The target is a helix-turn-helix LysR-type domain-containing protein from Alphaproteobacteria; domains of this family typically bind DNA. The sequence used may be only one domain of the full protein.

Target sequence: MQIRHLSFFVTLAQEKHFGRAARACGVSQPTLSSAIQKLEKDLDAQLIERGQSFRGLTTDGIKVLAWGKRILDNYDLLRADLRVTCSDRKVRQRSGIQSGPLSQDHVKSPEL

The binder is a nanobody, a single antibody domain of 120 residues that reaches its target mainly through three loops, CDR1, CDR2 and CDR3. Residues in both chains are numbered sequentially from the first one shown, not by an antibody scheme.

Starting design: EVQLVESGGGLVQPGGSLRLSCTTSTSLEPIRLTGWYRQAPGKQRELVASITSSGNTLYADSMKGRFTISRDNARNTVFLEMNNLTTEDTAVYYCNARLGPFFLPENEYWGQGTQVTVSS

Predicted structure:
Amino acid sequence: MQIRHLSFFVTLAQEKHFGRAARACGVSQPTLSSAIQKLEKDLDAQLIERGQSFRGLTTDGIKVLAWGKRILDNYDLLRADLRVTCSDRKVRQRSGIQSGPLSQDHVKSPEL
Amino acid sequence: EVQLVESGGGLVQPGGSLRLSCTTSTSLEPIRLTGWYRQAPGKQRELVASITSSGNTLYADSMKGRFTISRDNARNTVFLEMNNLTTEDTAVYYCNARLGPFFLPENEYWGQGTQVTVSS
């Protein structure tokens, strides 16, 4: 199971629309759908109601949504904690995130 | 796109308290991680506190016990309550929001900052 697939599922549940969720995730709709199918296979459970469009979550989907938010919370806190640790050790700053408004040239897309 | 507007900064005496607010331009509920950073003159920006959409928190070690982060989804606002302030807390305080998914650099947003000055 990949954290990325869990994040896509949680986004789909929030957007309640495959197209909007795909845009929010920055992927194509087929990529989103494939990720959801892989998540379902990994969990041995169907998470979404089948249909031409988003129809809602199954009972298992509701459970996975609740647990998925908890898992993603801890993942987000882990990443926030590592940034504090890196700053404390004076690790090289990639972009100097010291300006007030968001700078477009900052490197903020590490892959996991 | 999310815009963040900080308020509540100002001048305060040592031992005093302040409450910072950060209002988001969109619903706060889907924003997975929000937090406060600060930058003193001549120093690097550092984490103060973070809070998740579920209300779980992380504090920098030096802030423990003095600062409290919270969020109010109904008001689209994240708060930082700062107590027992010292001159070393003088800095510009920035609100930060990170949306999911984490794979795109454009998913992180910063406010313009609010000045906190602790001085006699």
């Amino acid at each position: 199971m990949q954290i990325r697939h869990l994040s896509f599922f949680v986004t789909l549940a929030q957007e309640k629309h495959f197209g909007r969720a795909a845009r929010a995730c920055g992927v194509s709709q087929p990529t989103l759908s494939s990720a959801i199918q892989k998540l379902e296979k990994d969990l041995d459970a169907q998470l979404i109601e089948r249909g031409q469009s988003f129809r809602g979550l199954t009972t298992d989907g509701i459970k996975v949504l609740a647990w998925g938010k908890r898992i993603l919370d801890n993942y987000d806190l882990l990443r926030a904690d590592l940034r504090v640790t890196c700053s404390d050790r004076k690790v090289r700053q990639r972009s100097g995130i010291q300006s007030g408004p968001l700078s477009q040239d900052h490197v903020k897309s590490p892959e996991l | 796109e999310v815009q963040l507007v900080e308020s509540g900064g100002g001048l305060v005496q040592p031992g005093g308290s302040l409450r910072l607010s950060c209002t988001t331009s969109t619903s706060l509920e889907p924003i997975r991680l929000t937090g406060w950073y600060r930058q003193a003159p001549g120093k690097q920006r550092e984490l103060v506190a973070s809070i998740t959409s579920s209300g779980n928190t992380l504090y920098a070690d030096s802030m423990k016990g003095r600062f409290t982060i919270s969020r109010d989804n109904a008001r689209n606002t994240v708060f930082l309550e700062m107590n027992n302030l010292t001159t070393e807390d003088t800095a510009v305080y920035y609100c930060n929001a990170r949306l999911g998914p984490f794979f795109l650099p454009e998913n992180e947003y910063w406010g313009q900052g609010t000045q906190v000055t602790v001085s006699s």

The starting design sat mostly against helical parts of the target. In CDR1, the binder's Arg32 formed a salt bridge with target Asp76, hydrogen-bonded to Ser7 and packed on Leu72, while Leu33 lay against Asp76. In CDR2, Thr52 and Ser54 both hydrogen-bonded to target Asp73, Thr52 also packed on Leu77, and Leu58 covered Ala80 and Asp81. In CDR3, Pro101 rested on target Ala24 and Cys25, and Glu108 made a salt bridge with Arg83. That same arginine had the binder's framework residue Tyr37 packed on it and the binder's Arg98, a like charge, close by. The structures and the binding effects described here are all computed, not measured, and could be wrong; whether any of these designs binds is unknown.

The first mutant carried Gly100Pro, in CDR3. Gly100 had no steady contact with the target, so any effect would have to come through the loop itself. Checked in silico, Gly100Pro looked like a binder downgrade, and the starting design remained the running best. The model gave no reliable placement for the mutant, so its contacts cannot be read. Proline is much more rigid than glycine, and the loop may not have tolerated that stiffness.

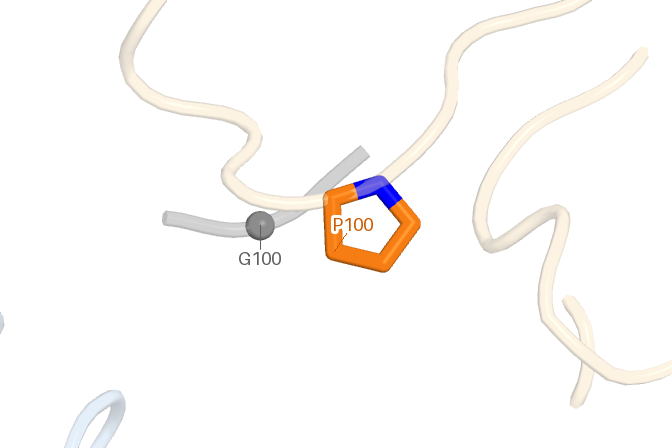
Gly100Pro in close-up, with the old side chain gray and the new one orange; no target residue, which would be blue, lies close enough to be drawn. The close-ups each come from a single predicted structure, whose polar contacts are dashed; the text follows the consensus of the predictions, so the two can differ.

The next mutant carried Ser54Arg, in CDR2, replacing the small side chain that hydrogen-bonded to target Asp73. For binding to the target, Ser54Arg was predicted to be inconsequential, and it was not carried forward. Arg54 formed a salt bridge with Asp73 and packed on both Asp73 and Lys69, while the binder shifted its pose. The opposite charges suit each other, but Lys69 is positive like the new arginine, which may have offset part of the gain.

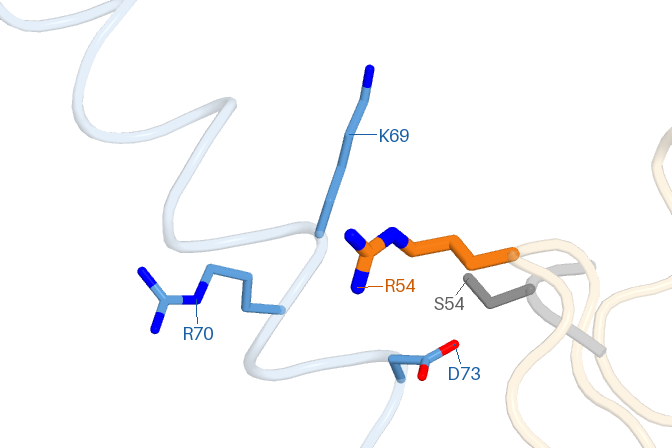
Ser54Arg beside target residues Lys69, Arg70 and Asp73.

Two CDR3 replacements then came together, Phe102His and Glu108Asn. Phe102 had only grazed target Tyr75 and Arg79, whereas Glu108 held the salt bridge with Arg83. The interaction between the target and this double mutant was predicted to be unaffected, so the running best stayed as it was. His102 hydrogen-bonded to Ser7 and Asp76 and packed on Leu72 and Tyr75, and Glu106 gained a salt bridge with Arg79. Against that, Asn108 made no steady contact, and Arg32 lost its hold on Ser7 and Leu72. Gains and losses may have roughly cancelled, though the pair cannot be separated.

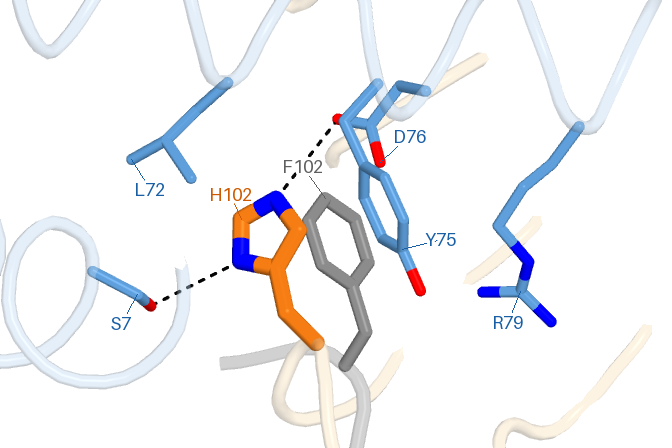
Phe102His near target residues Ser7, Leu72, Tyr75, Asp76 and Arg79.

Pro101Ser came next, at the CDR3 position that packed on target Ala24 and Cys25. Of the running best and the Pro101Ser mutant, neither was predicted to be the better binder, and the proline was kept. Ser101 made no steady contact, and with the shifted pose Arg32 again lost Ser7 and Leu72, while Leu58 lost Ala80. Serine is smaller and more polar than proline, which fits the lost packing, but the contacts do not explain why the prediction held level.

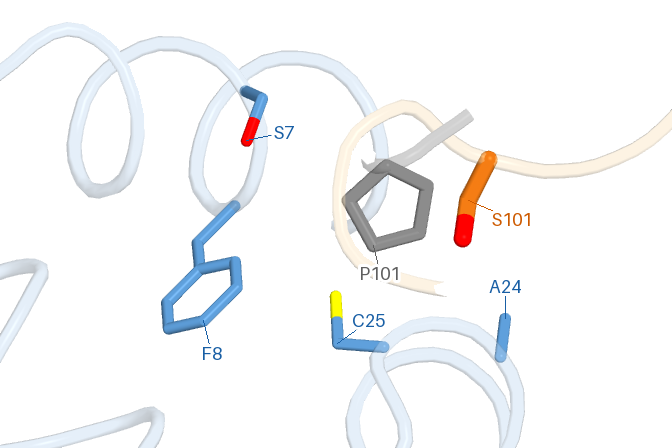
Pro101Ser near target residues Ser7, Phe8, Ala24 and Cys25.

The following mutant carried Arg98Tyr, in CDR3, where the binder's arginine sat near the target's own Arg83. With Arg98Tyr introduced into the binder, binding was predicted to stay about the same, so Arg98 remained. Tyr98 packed on Arg83 and hydrogen-bonded to it, and Asn96 also gained a hydrogen bond there, but Arg32 no longer packed on Leu72. Removing the like charge plausibly eased the local contact without improving the interface overall.

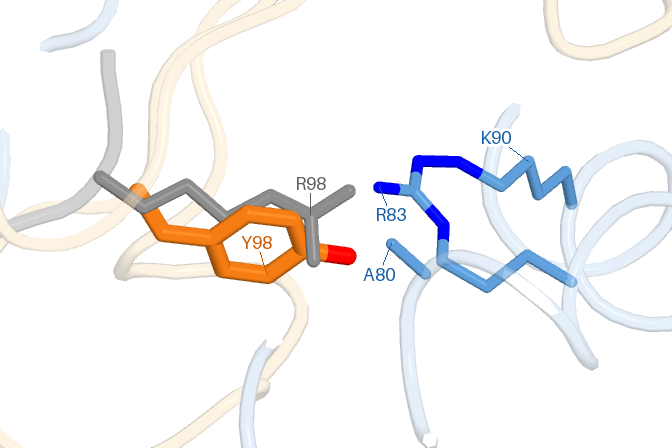
Arg98Tyr near target residues Ala80, Arg83 and Lys90.

Three replacements were then combined: Ser54Arg in CDR2, with Asn107Glu and Glu108Asn in CDR3. In the running best, Ser54 hydrogen-bonded to Asp73, Asn107 touched nothing steadily, and Glu108 paired with Arg83. The interface with the target after these changes was predicted to be plausibly more stable, and the triple mutant became the running best. Arg54 again paired with Asp73 and packed on it and on Lys69, despite the like charge there. Glu107 made no steady contact, and Asn108 only brushed Arg83. Elsewhere, Phe102 now packed on Ser7 and Leu72, and Leu58 exchanged Ala80 for Leu77, while Arg32 lost Ser7 and Leu72. Since Ser54Arg alone had changed nothing overall, the gain belongs to the combination and cannot be assigned to one member.

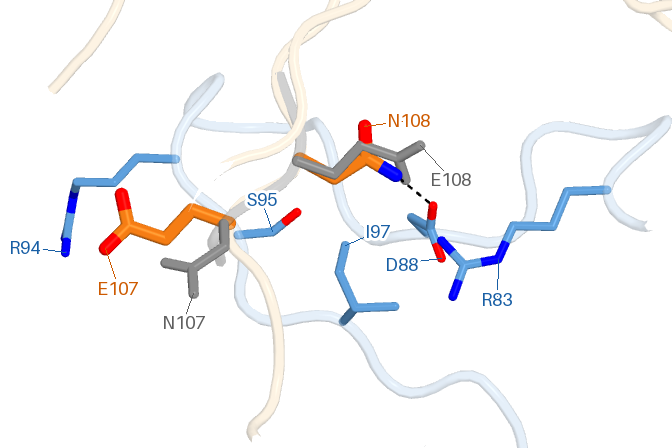
Asn107Glu and Glu108Asn near target residues Arg83, Asp88, Arg94, Ser95 and Ile97, with the old binder laid onto the new pose.

Asn56Tyr was tried on this new background. Asn56, in CDR2, had made only slight contact with target Asp73 and Leu77. Checked in silico, Asn56Tyr looked like a wash, and Asn56 was retained. Tyr56 packed on Arg70 and Asp73, as a larger, aromatic side chain can, but the pose moved: Arg98 lost its packing on Arg83, and Pro101 lost Ala24. Those losses may have offset the new contact.

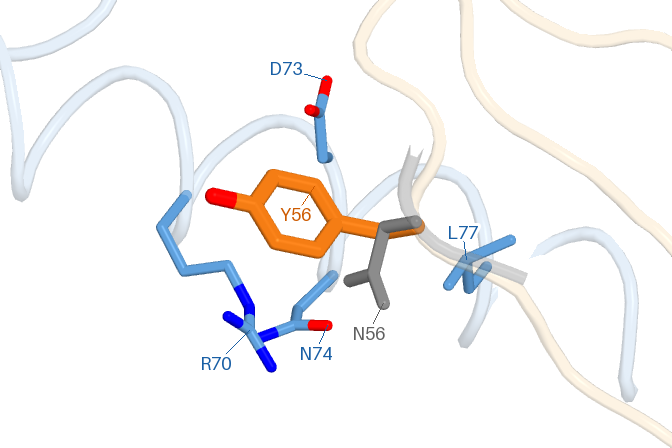
Asn56Tyr near target residues Arg70, Asp73, Asn74 and Leu77.

Pro101Gln returned to the CDR3 position that, in the running best, packed on target Ala24. For binding to the target, Pro101Gln was predicted to be inconsequential, and the proline stayed. Gln101 packed on Ala24 much as the proline had. With that contact preserved and no new one formed, a level result is unsurprising.

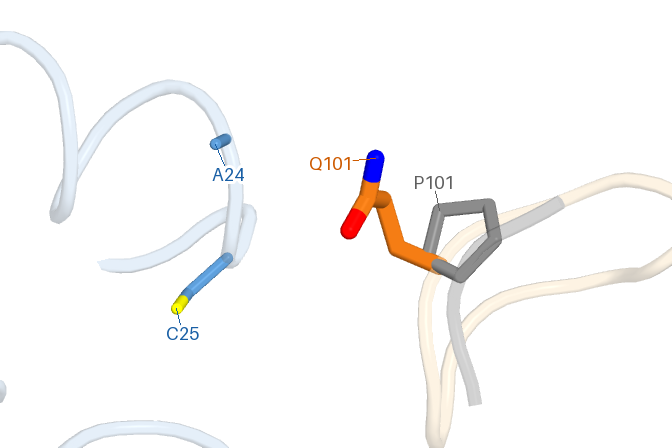
Pro101Gln near target residues Ala24 and Cys25.

The next mutant carried Asn108His. Asn108, near the end of CDR3, made only passing contact with target Arg83. The interaction between the target and the Asn108His mutant was predicted to be unaffected, and Asn108 was kept. His108 packed on Val91 and Arg98 packed on Ala80, but Glu106 drew close to Asp76, another negative charge. That unfavorable approach may have balanced the added packing.

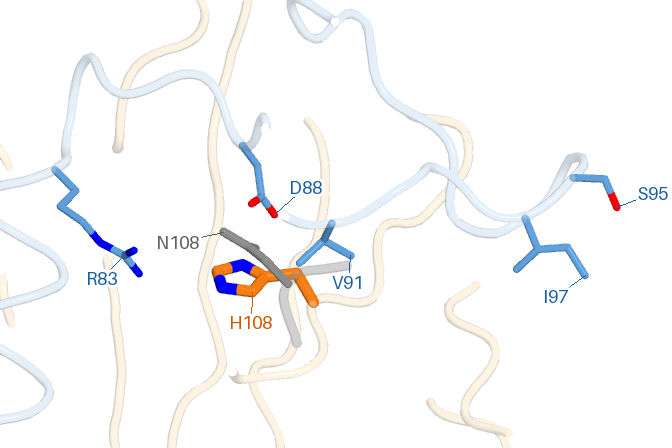
Asn108His near target residues Arg83, Asp88, Val91, Ser95 and Ile97.

Thr57Ile followed, in CDR2, where the threonine merely skimmed target Leu77. Of the running best and the Thr57Ile mutant, neither was predicted to be the better binder, so Thr57 remained. Ile57 touched Leu77 just as lightly, although Tyr37 gained packing on Val84. A greasier side chain probably offers little where it is not buried against the target.

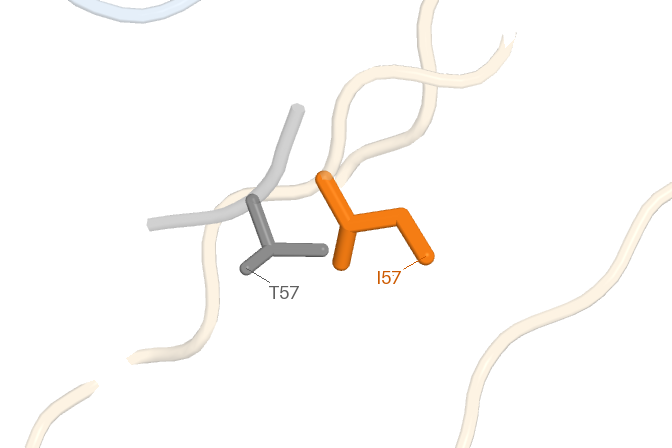
Thr57Ile, with no target residue close enough to be drawn.

Ser53Pro changed a CDR2 residue that had no steady contact with the target. With Ser53Pro introduced into the binder, binding was predicted to improve, and the mutant became the running best. Pro53 itself only grazed Asp73, but the neighboring Arg54 added a hydrogen bond from its backbone to Asp73. Leu58 moved its packing from Leu77 to Ala80, and Glu106 came near the like-charged Asp76. Proline's rigidity may have helped hold the loop in a favorable shape, an indirect effect that the contacts suggest but do not prove.

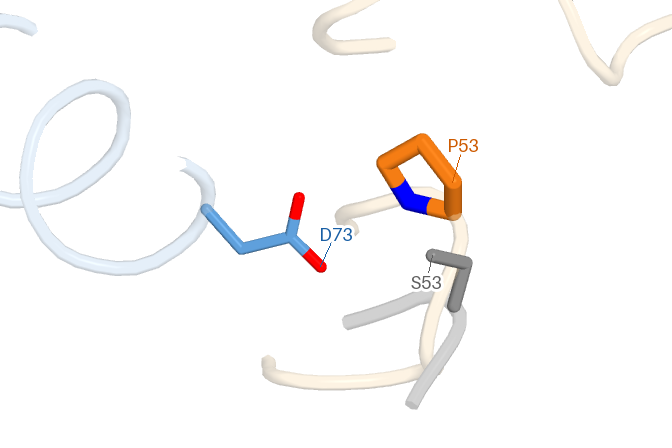
Ser53Pro near target residue Asp73.

Glu106Gln then altered a CDR3 residue with two opposing neighbors on the target: a salt bridge with Arg79 and a like charge in Asp76. The interface with the target after Glu106Gln was predicted to be plausibly less stable, and Glu106 was kept. Gln106 made only light contact with Asp76, Arg79 and Val91. The replacement removed the repulsion but also the salt bridge, and the attraction to Arg79 was probably worth more.

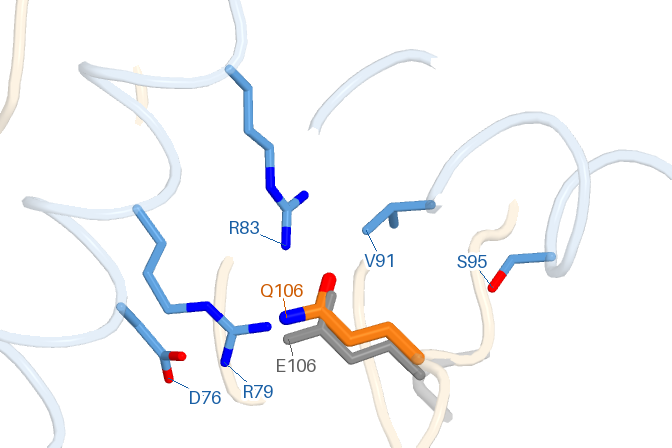
Glu106Gln near target residues Asp76, Arg79, Arg83, Val91 and Ser95, with the old binder laid onto the new pose.

A double mutant next carried Pro53Ser and Arg54Ser, both in CDR2. Pro53 grazed Asp73; Arg54 formed a salt bridge and a backbone hydrogen bond with Asp73, and packed on Lys69. Checked in silico, the pair looked like a severe binder downgrade, and neither replacement was carried forward. Ser54 kept a hydrogen bond to Asp73 and Asn56 gained one, but the salt bridge was gone, as was Leu58's packing on Ala80. Losing the positive charge opposite Asp73 is a likely contributor, though the two changes were not tested apart here.

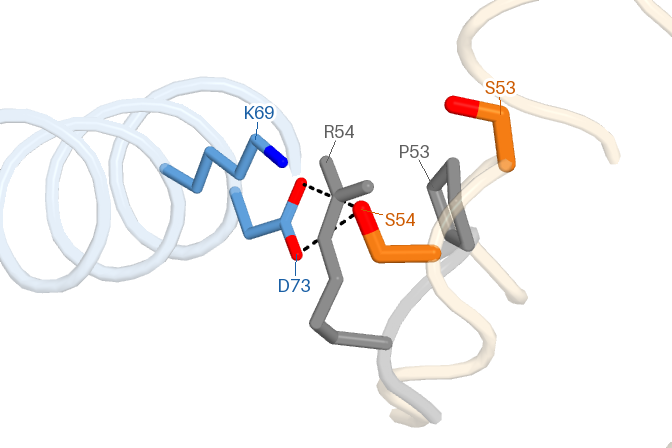
Pro53Ser and Arg54Ser near target residues Lys69 and Asp73.

Arg98Gly came next. In the running best, Arg98 no longer made steady contact with the target. For binding to the target, Arg98Gly was predicted to be severely harmful, and the arginine stayed. Gly98 also touched nothing steadily, and Leu33 even gained packing on Asp76 and Leu77, but Glu106 lost its salt bridge with Arg79. Glycine has no side chain to restrain or support the loop, so CDR3 may have become too flexible to hold Glu106 in place.

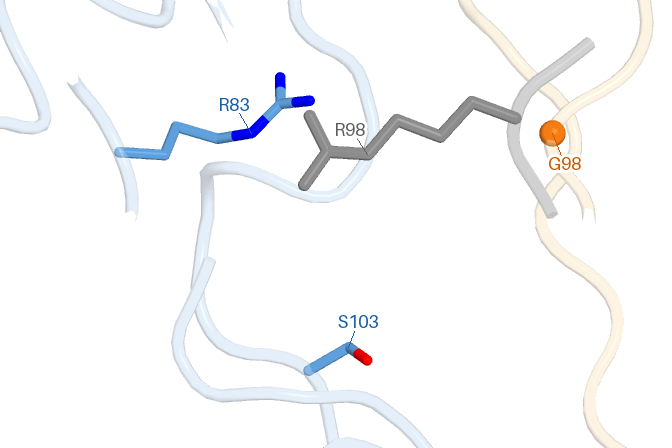
Arg98Gly near target residues Arg83 and Ser103.

Asn56Tyr was then repeated, now with Pro53 beside it in CDR2. Asn56 again made only slight contact, with target Asp73, Asn74 and Leu77. The interaction between the target and the Asn56Tyr mutant was predicted to benefit, and the mutant became the running best. Tyr56 hydrogen-bonded to Arg70 and packed on Arg70, Asp73 and Asn74. The same replacement had been neutral before Ser53Pro, so its value seems to depend on the surrounding loop; here the broad, polar-tipped ring plausibly found more to hold.

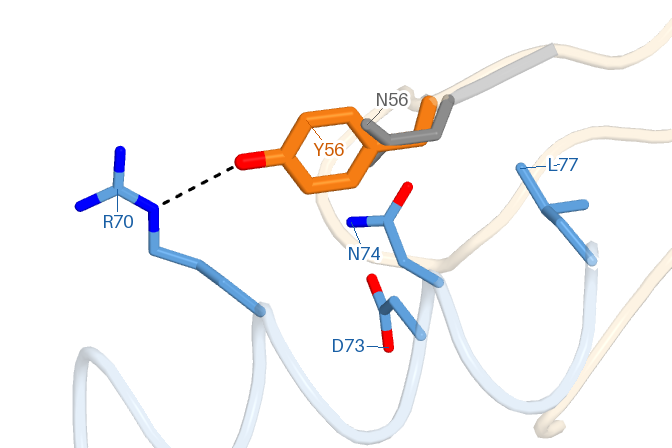
Asn56Tyr near target residues Arg70, Asp73, Asn74 and Leu77, on the background carrying Pro53.

Arg98Val and Pro101Gln were introduced together in CDR3. Arg98 had no steady contact, and Pro101 packed on target Ala24. Of the running best and this double mutant, the better predicted binder was the mutant, which was carried forward. Val98 still made no steady contact, while Gln101 hydrogen-bonded to Thr11 and packed on Ala24 and Cys25. Glutamine can bond and pack at once, which may have helped, but Pro101Gln alone had been neutral on an earlier background, so the credit stays with the pair.

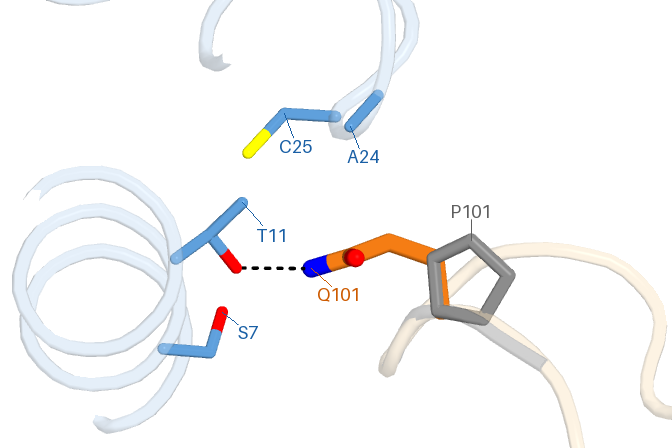
Pro101Gln, from the double mutant with Arg98Val, near target residues Ser7, Thr11, Ala24 and Cys25, with the old binder laid onto the new pose.

That mutant was the best overall, and it was predicted to bind far better than the starting design. It carried Ser53Pro, Ser54Arg, Asn56Tyr, Arg98Val, Pro101Gln, Asn107Glu and Glu108Asn.

Final design: EVQLVESGGGLVQPGGSLRLSCTTSTSLEPIRLTGWYRQAPGKQRELVASITPRGYTLYADSMKGRFTISRDNARNTVFLEMNNLTTEDTAVYYCNAVLGQFFLPEENYWGQGTQVTVSS

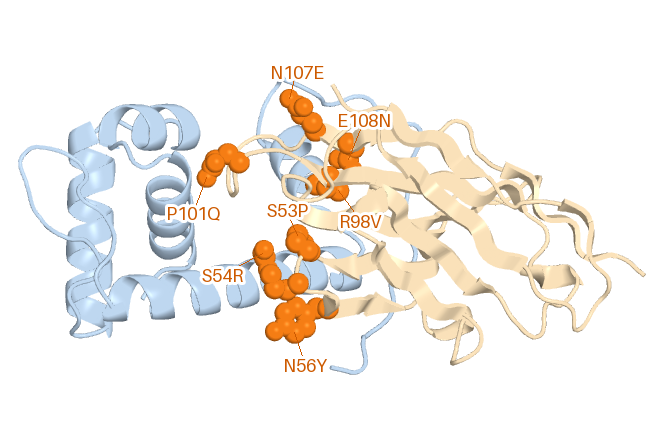
The whole final complex, with the target pale blue, the binder pale orange, and the side chains that differ from the start shown as orange spheres.

The predictions favor a binder that matches charge on the target's helices and fills the gaps between with well-shaped side chains. In CDR2, position 54 favored arginine opposite target Asp73, although that replacement was neutral alone and rose only in combination. Position 56 favored tyrosine against Arg70, Asp73 and Asn74, but only once Pro53 was present. Thr52 and Leu58, never varied, supplied a hydrogen bond to Asp73 and packing on Leu77, Ala80 and Asp81.

In CDR3, position 106 favored a negative charge to pair with Arg79, even with Asp76 nearby. Phe102 and Phe103 packed around Ser7 and Tyr75; histidine at 102 was neutral when paired with Glu108Asn, so an aromatic ring there looks useful but not proven essential. Position 101 tolerated serine and glutamine, and glutamine gained a bond to Thr11 alongside Val98. In CDR1, the untested Arg32 kept its salt bridge with Asp76.

What to avoid follows the same logic: proline at 100, loss of the charge at 106, and glycine at 98, where tyrosine was tolerated and valine was part of an improving pair. Giving up Pro53 and Arg54 together was also predicted to be costly. Positions 57 and 108 offered little: isoleucine at 57 and histidine at 108 each left predicted binding about level. The broader lesson is that a residue without contacts can still matter through its loop, and that a replacement's worth can change with its neighbors.